# A nanobody against a Streptomyces STAS domain protein

The starting design is a nanobody that sits across several loops of a STAS domain-containing protein from Streptomyces, with its CDR3 reaching a neighbouring helix. Every structure and binding effect described here is computed, not measured.

Target sequence: MQMEQQVTVLQDKDGVRVIECAGEFDQDTLPPLKAATTEAAGDPALRRIVLDVSRVTFADSAMLNTLLMLLRSGRLVLAGPIPVQLDRLMEITQCRALFTTADSMEAARNRQQARPPQAALPAR

Starting nanobody: QVQLVESGGGLVQAGGSLRLSCAASGSISNIYKMGWYRQAPGKQRELVAAIYSGGRTIYADSVKGRFTISRDNAKNTVYLQMNSLKPGDTAVYYCNLKLRRDYYLDEYWGQGTQVTVSS

Predicted starting complex, target first:
């Protein structure tokens, strides 16, 4: 049985990059995700970054910090369904409301452009 | 409450092999991951290899093809077979255990075992 790839970057479409996550995310498994999200956040041609977390089976505080760093781009949409364990992590850390979410990758790609600029990420 | 004991370190010539063992004892439930990390003088501790509860393994690029991690669930023991050793593998090797809780990991470290690879 071939191990499923944990981080998959899809081809850009209409200024939207989709990054798919699967499996366990901790300090040892985060580097490919950090590389993909850093590249996306630094690409001025993108109007939206979709992070599909529906297949994440475990996330710790390091994963959450990676999501919060990507949030600073102002272009992040989390595509669900958000797994229960990740949703609970976001709830107990009181950061769930900071994220724009959609029920699926397709919904996240097609989301309306009506969003406040820079509203989700305060200066650090 | 949890104790990790490493063994199998030592001095070996380049090209040689060593097998490290780490036995976990105490109140162990919900193992998330066991693994090996190493630290050379003046460097930060780095991942060598880890095995997740579901059997997934990960390796640092510098050891892929030379090192193999394996686990004996009945003994709560993880092993690192280190082949084709190089002087750059010289470090203190630490066993690490992470136990899964609802939204965080309990982490335990061994005291470390020295591996020295002479040229």
């Amino acid at each position: 049985m071939q191990m499923e790839q944990q981080v998959t970057v899809l081809q850009d479409k209409d200024g939207v990059r989709v990054i798919e996550c699967a499996g366990e995310f901790d300090q040892d498994t985060l580097p490919p995700l950090k590389a993909a999200t850093t590249e996306a956040a630094g690409d001025p041609a993108l109007r939206r970054i979709v992070l599909d977390v529906s297949r994440v089976t475990f996330a710790d505080s390091a994963m959450l910090n990676t999501l919060l760093m990507l949030l600073r781009s102002g272009r992040l949409v989390l595509a669900g369904p958000i797994p229960v364990q990740l949703d609970r992590l976001m709830e107990i850390t009181q950061c769930r409301a900071l994220f724009t979410t959609a029920d699926s990758m397709e919904a996240a790609r097609n989301r309306q452009q009506a969003r406040p600029p820079q509203a989700a990420l305060p200066a650090r | 409450q949890v104790q990790l004991v490493e063994s199998g370190g030592g001095l070996v010539q380049a090209g040689g092999s060593l097998r490290l063992s780490c036995a976990a004892s105490g109140s162990i439930s919900n193992i998330y991951k066991m693994g090996w990390y190493r630290q050379a003088p003046g460097k930060q501790r780095e991942l060598v290899a880890a095995i997740y509860s579901g059997g997934r393994t990960i390796y640092a690029d510098s050891v892929k093809g030379r090192f193999t991690i394996s686990r004996d669930n009945a003994k709560n023991t993880v092993y690192l077979q280190m082949n084709s050793l190089k002087p750059g593998d010289t470090a203190v090797y630490y066993c690490n255990l992470k136990l899964r809780r609802d939204y965080y990991l309990d982490e335990y470290w061994g005291q470390g075992t020295q591996v020295t690879v002479s040229s």

Numbering runs sequentially along each chain and follows no antibody scheme. The binder's Y32 and Y52 hydrogen bond to D26 in an acidic target loop, while its K33 forms salt bridges with target D26 and D28. Binder Y37, L47 and I58 gather around D28, and binder R56 pairs with target E24. In CDR3, R100 and L105 rest against target F58, and Y103 meets the helix. Each variant is compared with the template, the best design so far.

## CDR3 and the target helix

True or false: with Y to E at position 103, the nanobody binds less well than the starting design? False; it is predicted to bind better. The tyrosine lies against target L89 and I92, whereas glutamate lies against R88 and I92. A negative charge plausibly suits the neighbourhood of that arginine. This variant becomes the template.

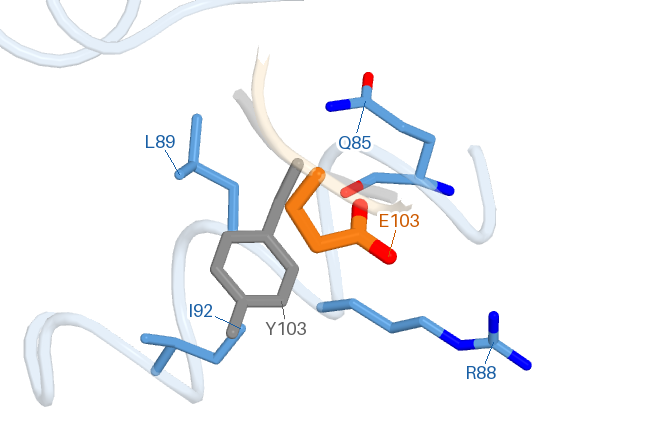
Y to E at position 103, with the old side chain gray, the new one orange, and target Q85, R88, L89 and I92 blue. In every panel, a dashed line is a polar contact in that particular model; only those that persist from model to model count as bonds in the text.

## Around the acidic loop

Would R to S at position 56 help or hurt the interaction? Neither, really, in the prediction, and the template stays. Serine gives up the hydrogen bond to target Q6 and the salt bridge with E24, which it only grazes. The contacts do not explain why this costs so little.

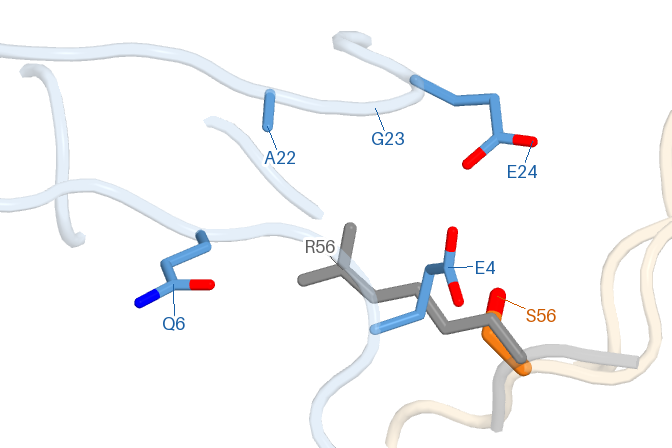
R to S at position 56, near target E4, Q6 and E24.

Does a variant with Y to F at position 32 and R to D at position 56 lose affinity? Yes, predicted affinity falls. Phenylalanine keeps the ring's packing but cannot hydrogen bond to target D26. Aspartate touches target M3 and puts a negative charge near E24. Either mutation could be responsible.

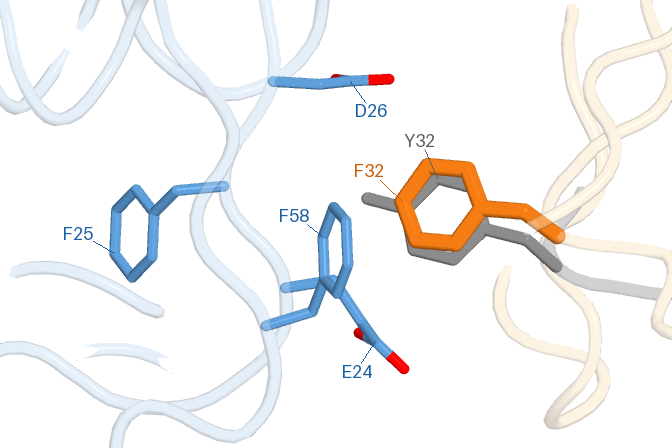
Y to F at position 32, beside target E24, D26 and F58.

True or false: Y to R at position 52 weakens binding? True, the computed result is far worse. Tyrosine fits against target E24, D26 and T29, but with arginine the complex cannot be placed reliably, so the new contacts are unknown. Apparently a positive charge is no substitute here, even beside an acidic loop.

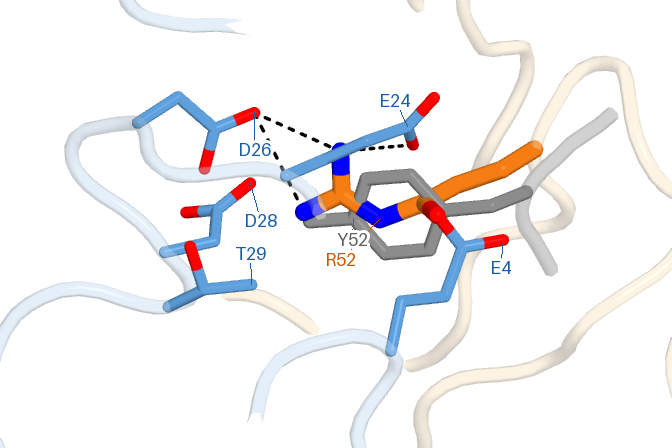
Y to R at position 52, with target E24, D26, D28 and T29.

## CDR3 against target F58

Would L to F at position 105 help or hurt? It hurts predicted binding badly. Phenylalanine still meets target F58 and also reaches D60, while binder E103 loses its packing against target R88. The ring may be too bulky to let CDR3 settle as before.

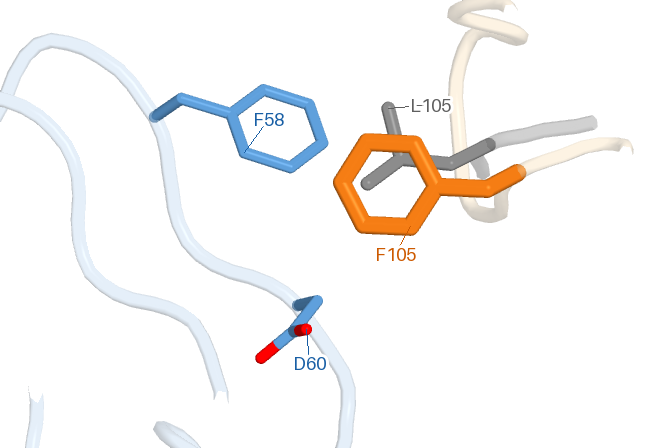
L to F at position 105, beside target F58 and D60.

Does R to N at position 100 cost affinity? Yes, modelled affinity drops. Arginine lies against target F58, which asparagine scarcely reaches, suggesting that side-chain length is useful here.

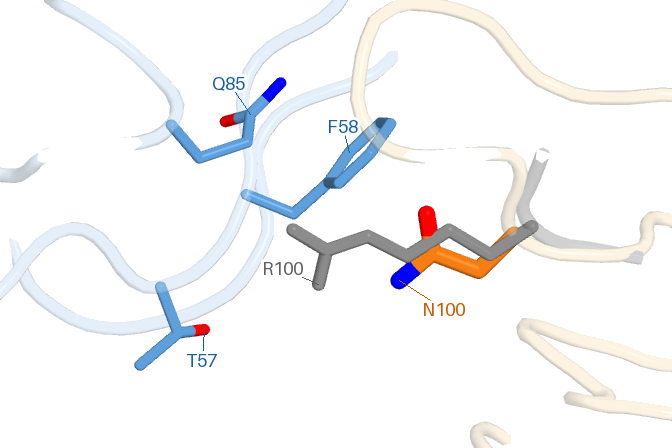
R to N at position 100, near target T57, F58 and Q85.

## CDR2 and the target's N terminus

True or false: with T to Y at position 57, the nanobody no longer binds as well as the template? False; predicted binding improves. The threonine has no lasting contact with the target, while tyrosine reaches target Q2, and binder R56 gains a hydrogen bond to the backbone of target E4. This wider footprint probably explains the gain, and the mutation is carried forward.

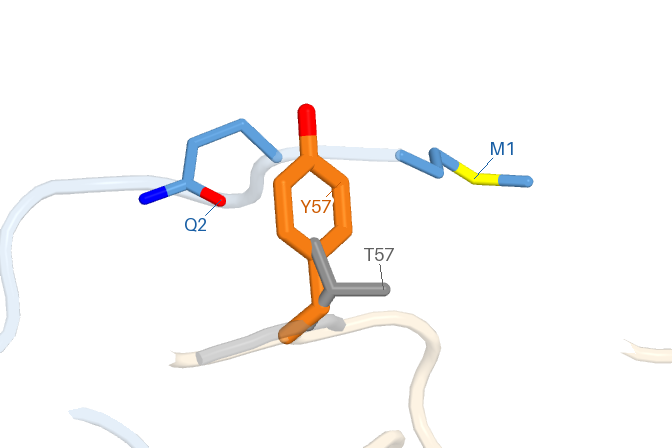
T to Y at binder position 57, beside target M1 and Q2.

Would Y to R at position 32, together with R to T at position 56, help or hurt? The pair is predicted to hurt greatly. Position 32 keeps target F58 but loses E24 and D26, and threonine touches target E4 without the old hydrogen bond or the salt bridge to E24. The nanobody shifts, and its L105 leaves F58. The effects of the two mutations cannot be separated.

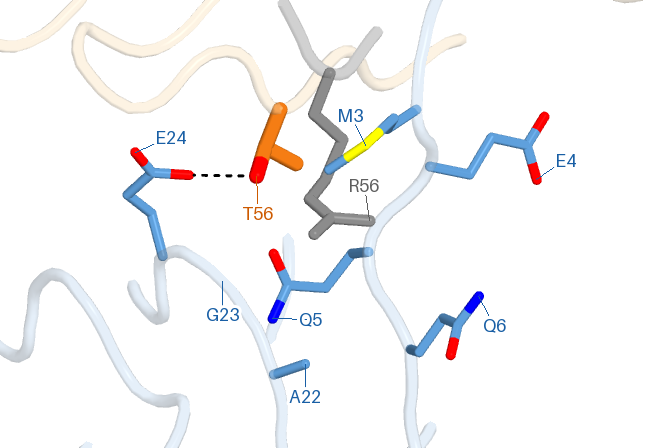
R to T at position 56, near target M3, E4, Q6 and E24.

## Between target F58 and D26

Does the variant with L to T at position 105 lose affinity? Yes, the computed loss is large. Threonine makes no stable target contact, the nanobody moves, and its Y32 loses target E24 and D26. New contacts, including binder R101 against target F58, do not compensate. Since phenylalanine also fares poorly, the site seems to favor leucine's size and shape.

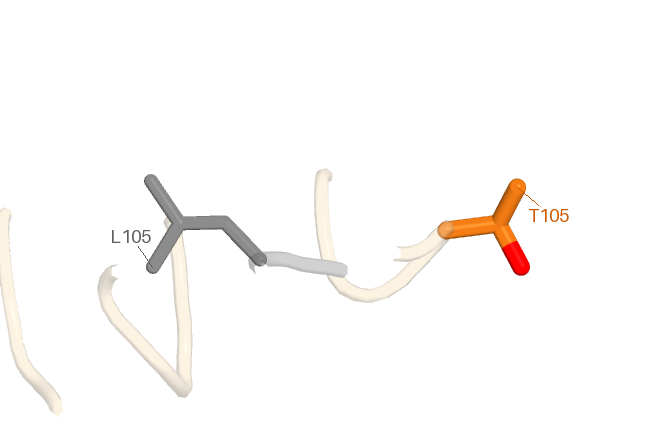
L to T at position 105, with the old binder laid onto the new pose and no target residue close enough to draw.

True or false: Y to L at position 32 leaves a weaker binder? True, according to the prediction. Leucine still touches target E24 and F58 but loses both packing and hydrogen bonding with D26. Hydrophobic contact alone appears insufficient.

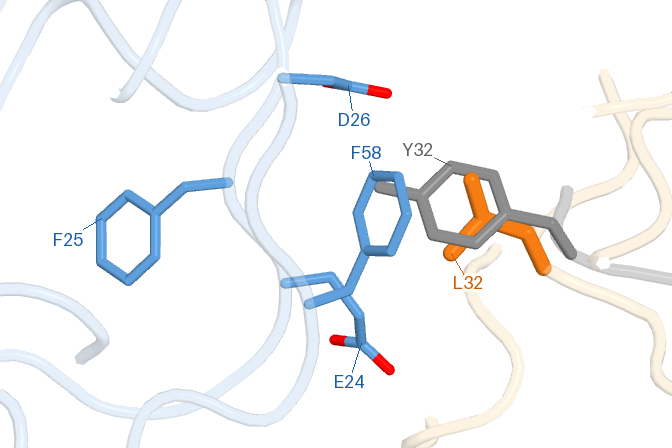
Y to L at position 32, beside target E24, D26 and F58.

Would Y to I at position 32 help or hurt? It hurts modelled binding. Of the tyrosine's partners, isoleucine retains only target F58. Binder K98 gains a salt bridge with target D26, but binder Y37 and R100 lose their packing, so the disturbance seems to spread.

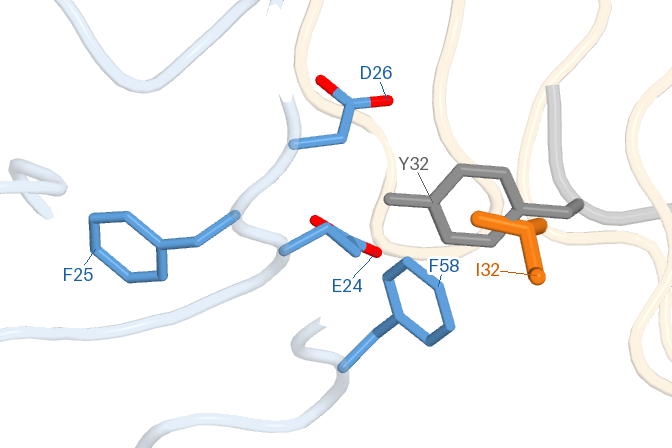
Y to I at position 32, near target E24, D26 and F58.

Is affinity lost with Y to S at position 32? Yes, the predicted drop is steep. Serine merely brushes target F58 and misses E24 and D26. It has a hydroxyl, but presumably lacks both the reach to use it and the bulk to fill the space.

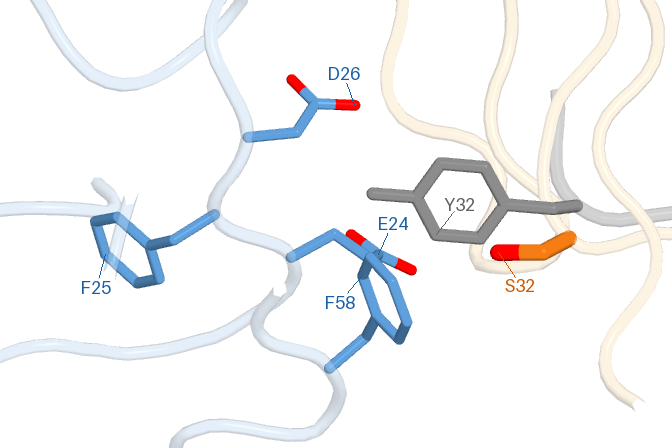
Y to S at position 32, with target E24, D26 and F58.

True or false: Y to F at position 32, this time alone, weakens binding? True, it is predicted to bind less well. The ring stays against target E24 and F58, but contact with D26 disappears. Binder G54 gains a backbone hydrogen bond to E24, as in the leucine and isoleucine variants, without making up the difference. Because only the hydroxyl is removed, this is the clearest sign that its bond to D26 matters.

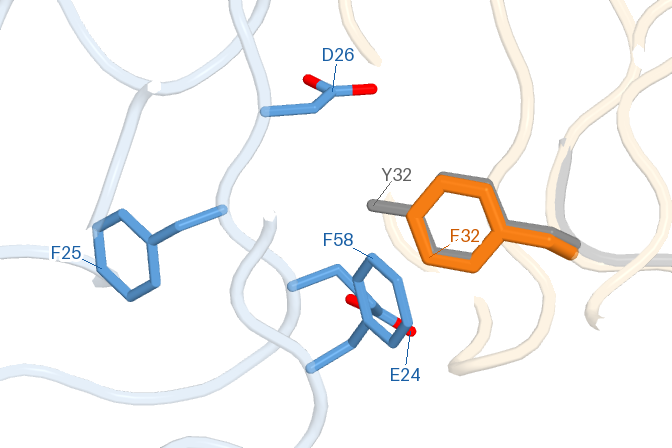
Y to F at position 32, among target E24, F25, D26 and F58.

## The helix and the CDR2 edge

Would E to Q at position 103 help or hurt? Neither, really; computed binding is about the same, and glutamate stays. In the current template it forms a salt bridge with target R88. Glutamine instead hydrogen bonds to target Q85 and keeps I92, while binder D102 takes over the salt bridge, which may balance the exchange.

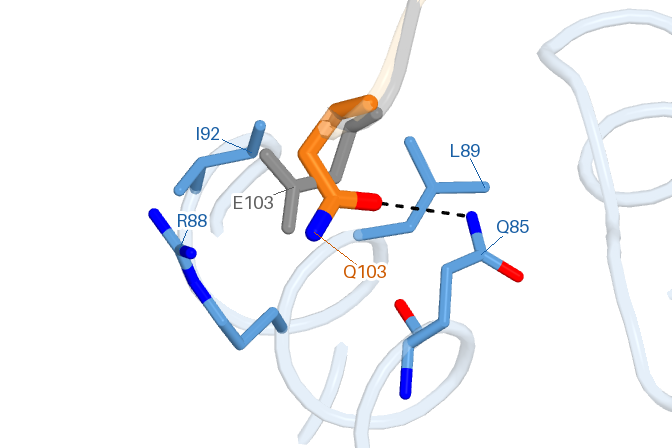
E to Q at position 103, beside target Q85, R88 and I92.

Does a variant with Y to N at position 52 and E to F at position 103 lose affinity? Yes, a great deal in the prediction. Asparagine hydrogen bonds to target E24 but gives up the tyrosine's packing and its bond to D26. Phenylalanine covers target R88, L89 and I92 without a salt bridge. The earlier arginine variant makes position 52 a suspect, but neither mutation is isolated.

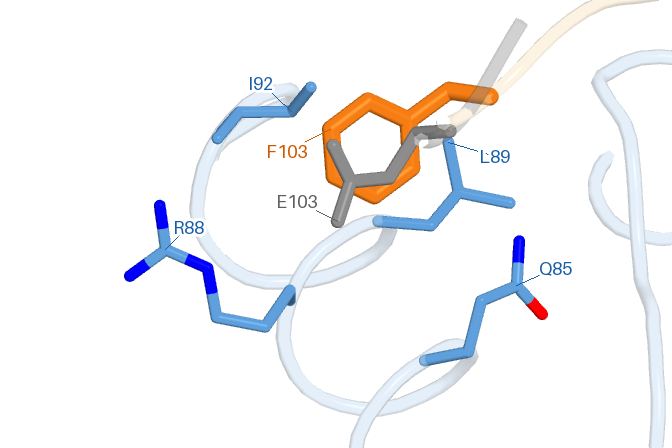
E to F at position 103, near target R88, L89 and I92.

True or false: G to L at position 54 plus G to M at position 55 weakens binding? True, modelled binding is much poorer. The glycines only skim target Q2, M3 and E24. Leucine reaches the target's T57, and methionine finds no consistent partner. These contacts do not explain the loss; perhaps the turn needs glycine's backbone freedom.

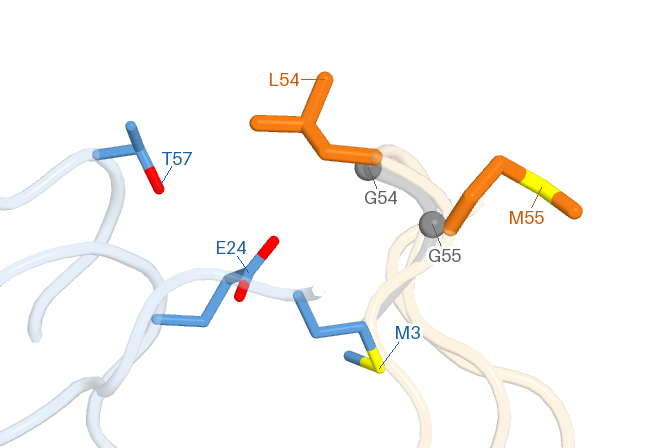
G to L at position 54 and G to M at position 55, with target M3, E24 and T57.

Would E to I at position 103, with Y to L at position 104, help or hurt? They are predicted to help, and both enter the template. Isoleucine nestles against target Q85, R88 and I92, its backbone hydrogen bonds to Q85, and binder D102 takes up the salt bridge with R88. Position 104 leaves I92 and lightly touches target F58. Adding packing while keeping a charge pair may explain the gain, though the credit belongs to the mutations jointly.

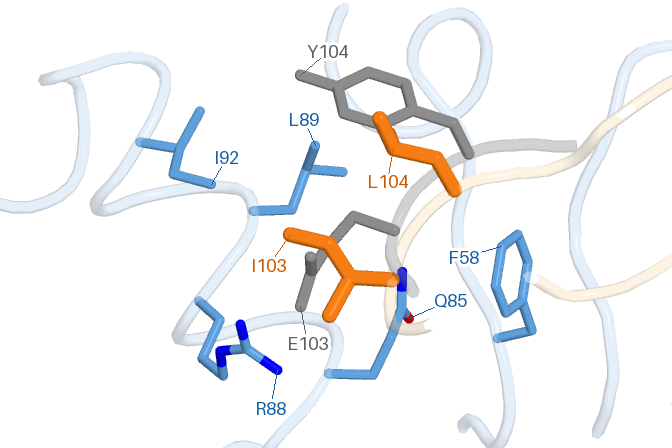
E to I at position 103 and Y to L at position 104, with target F58, Q85, R88 and I92.

Does I to Q at position 103 cost affinity? Yes, expected affinity declines. Glutamine hydrogen bonds to target Q85 and still touches R88 and I92, but the packing against Q85 goes, as does binder D102's salt bridge. Isoleucine therefore seems to contribute in its own right, at least compared with glutamine.

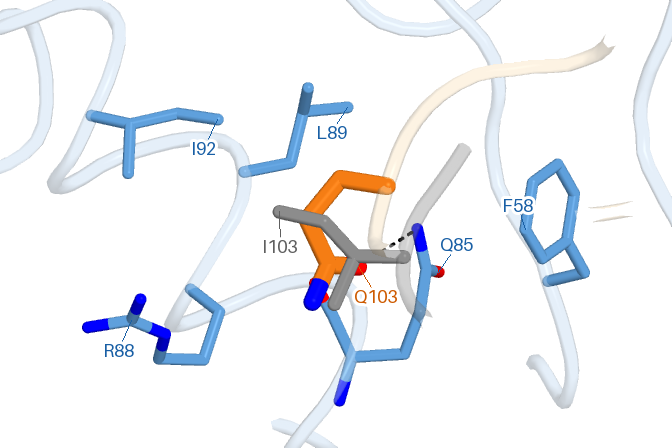
I to Q at position 103, beside target Q85, R88 and I92.

## The whole interface

The best design carries T to Y at position 57, Y to I at position 103 and Y to L at position 104. It is predicted to bind far better than the starting design, with a confidently modelled interface.

Final nanobody: QVQLVESGGGLVQAGGSLRLSCAASGSISNIYKMGWYRQAPGKQRELVAAIYSGGRYIYADSVKGRFTISRDNAKNTVYLQMNSLKPGDTAVYYCNLKLRRDILLDEYWGQGTQVTVSS

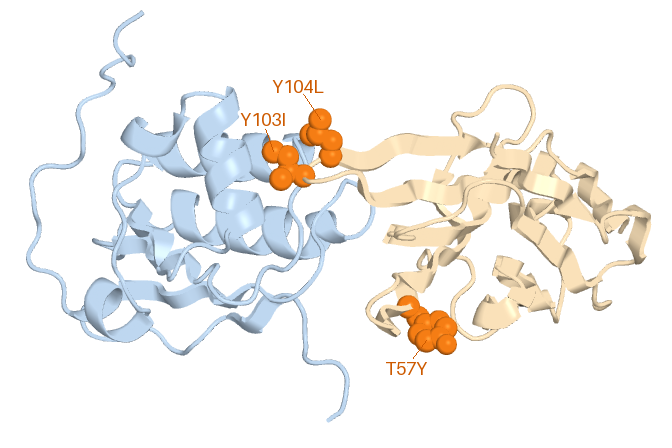
The final complex, with the target pale blue, the binder pale orange and the side chains that differ from the start as orange spheres.

What does this target want from a binder? At the acidic loop, the predictions favor tyrosines at binder positions 32 and 52, each offering a ring for packing and a hydroxyl for target D26. Binder K33, Y37, L47 and I58 surround target D28, although no variant tests them. Against target F58, the predictions favor leucine at binder position 105 and the long arginine at 100.

The predicted gains come at the edges: tyrosine at binder position 57 near the target's N terminus, and isoleucine at 103 against the helix, accompanied by L104 and by D102 pairing with target R88. Position 56 tolerates serine. The predictions argue against replacing either central tyrosine, putting an aromatic or small polar residue at 105, shortening 100, or loading both glycines at 54 and 55 with bulky side chains.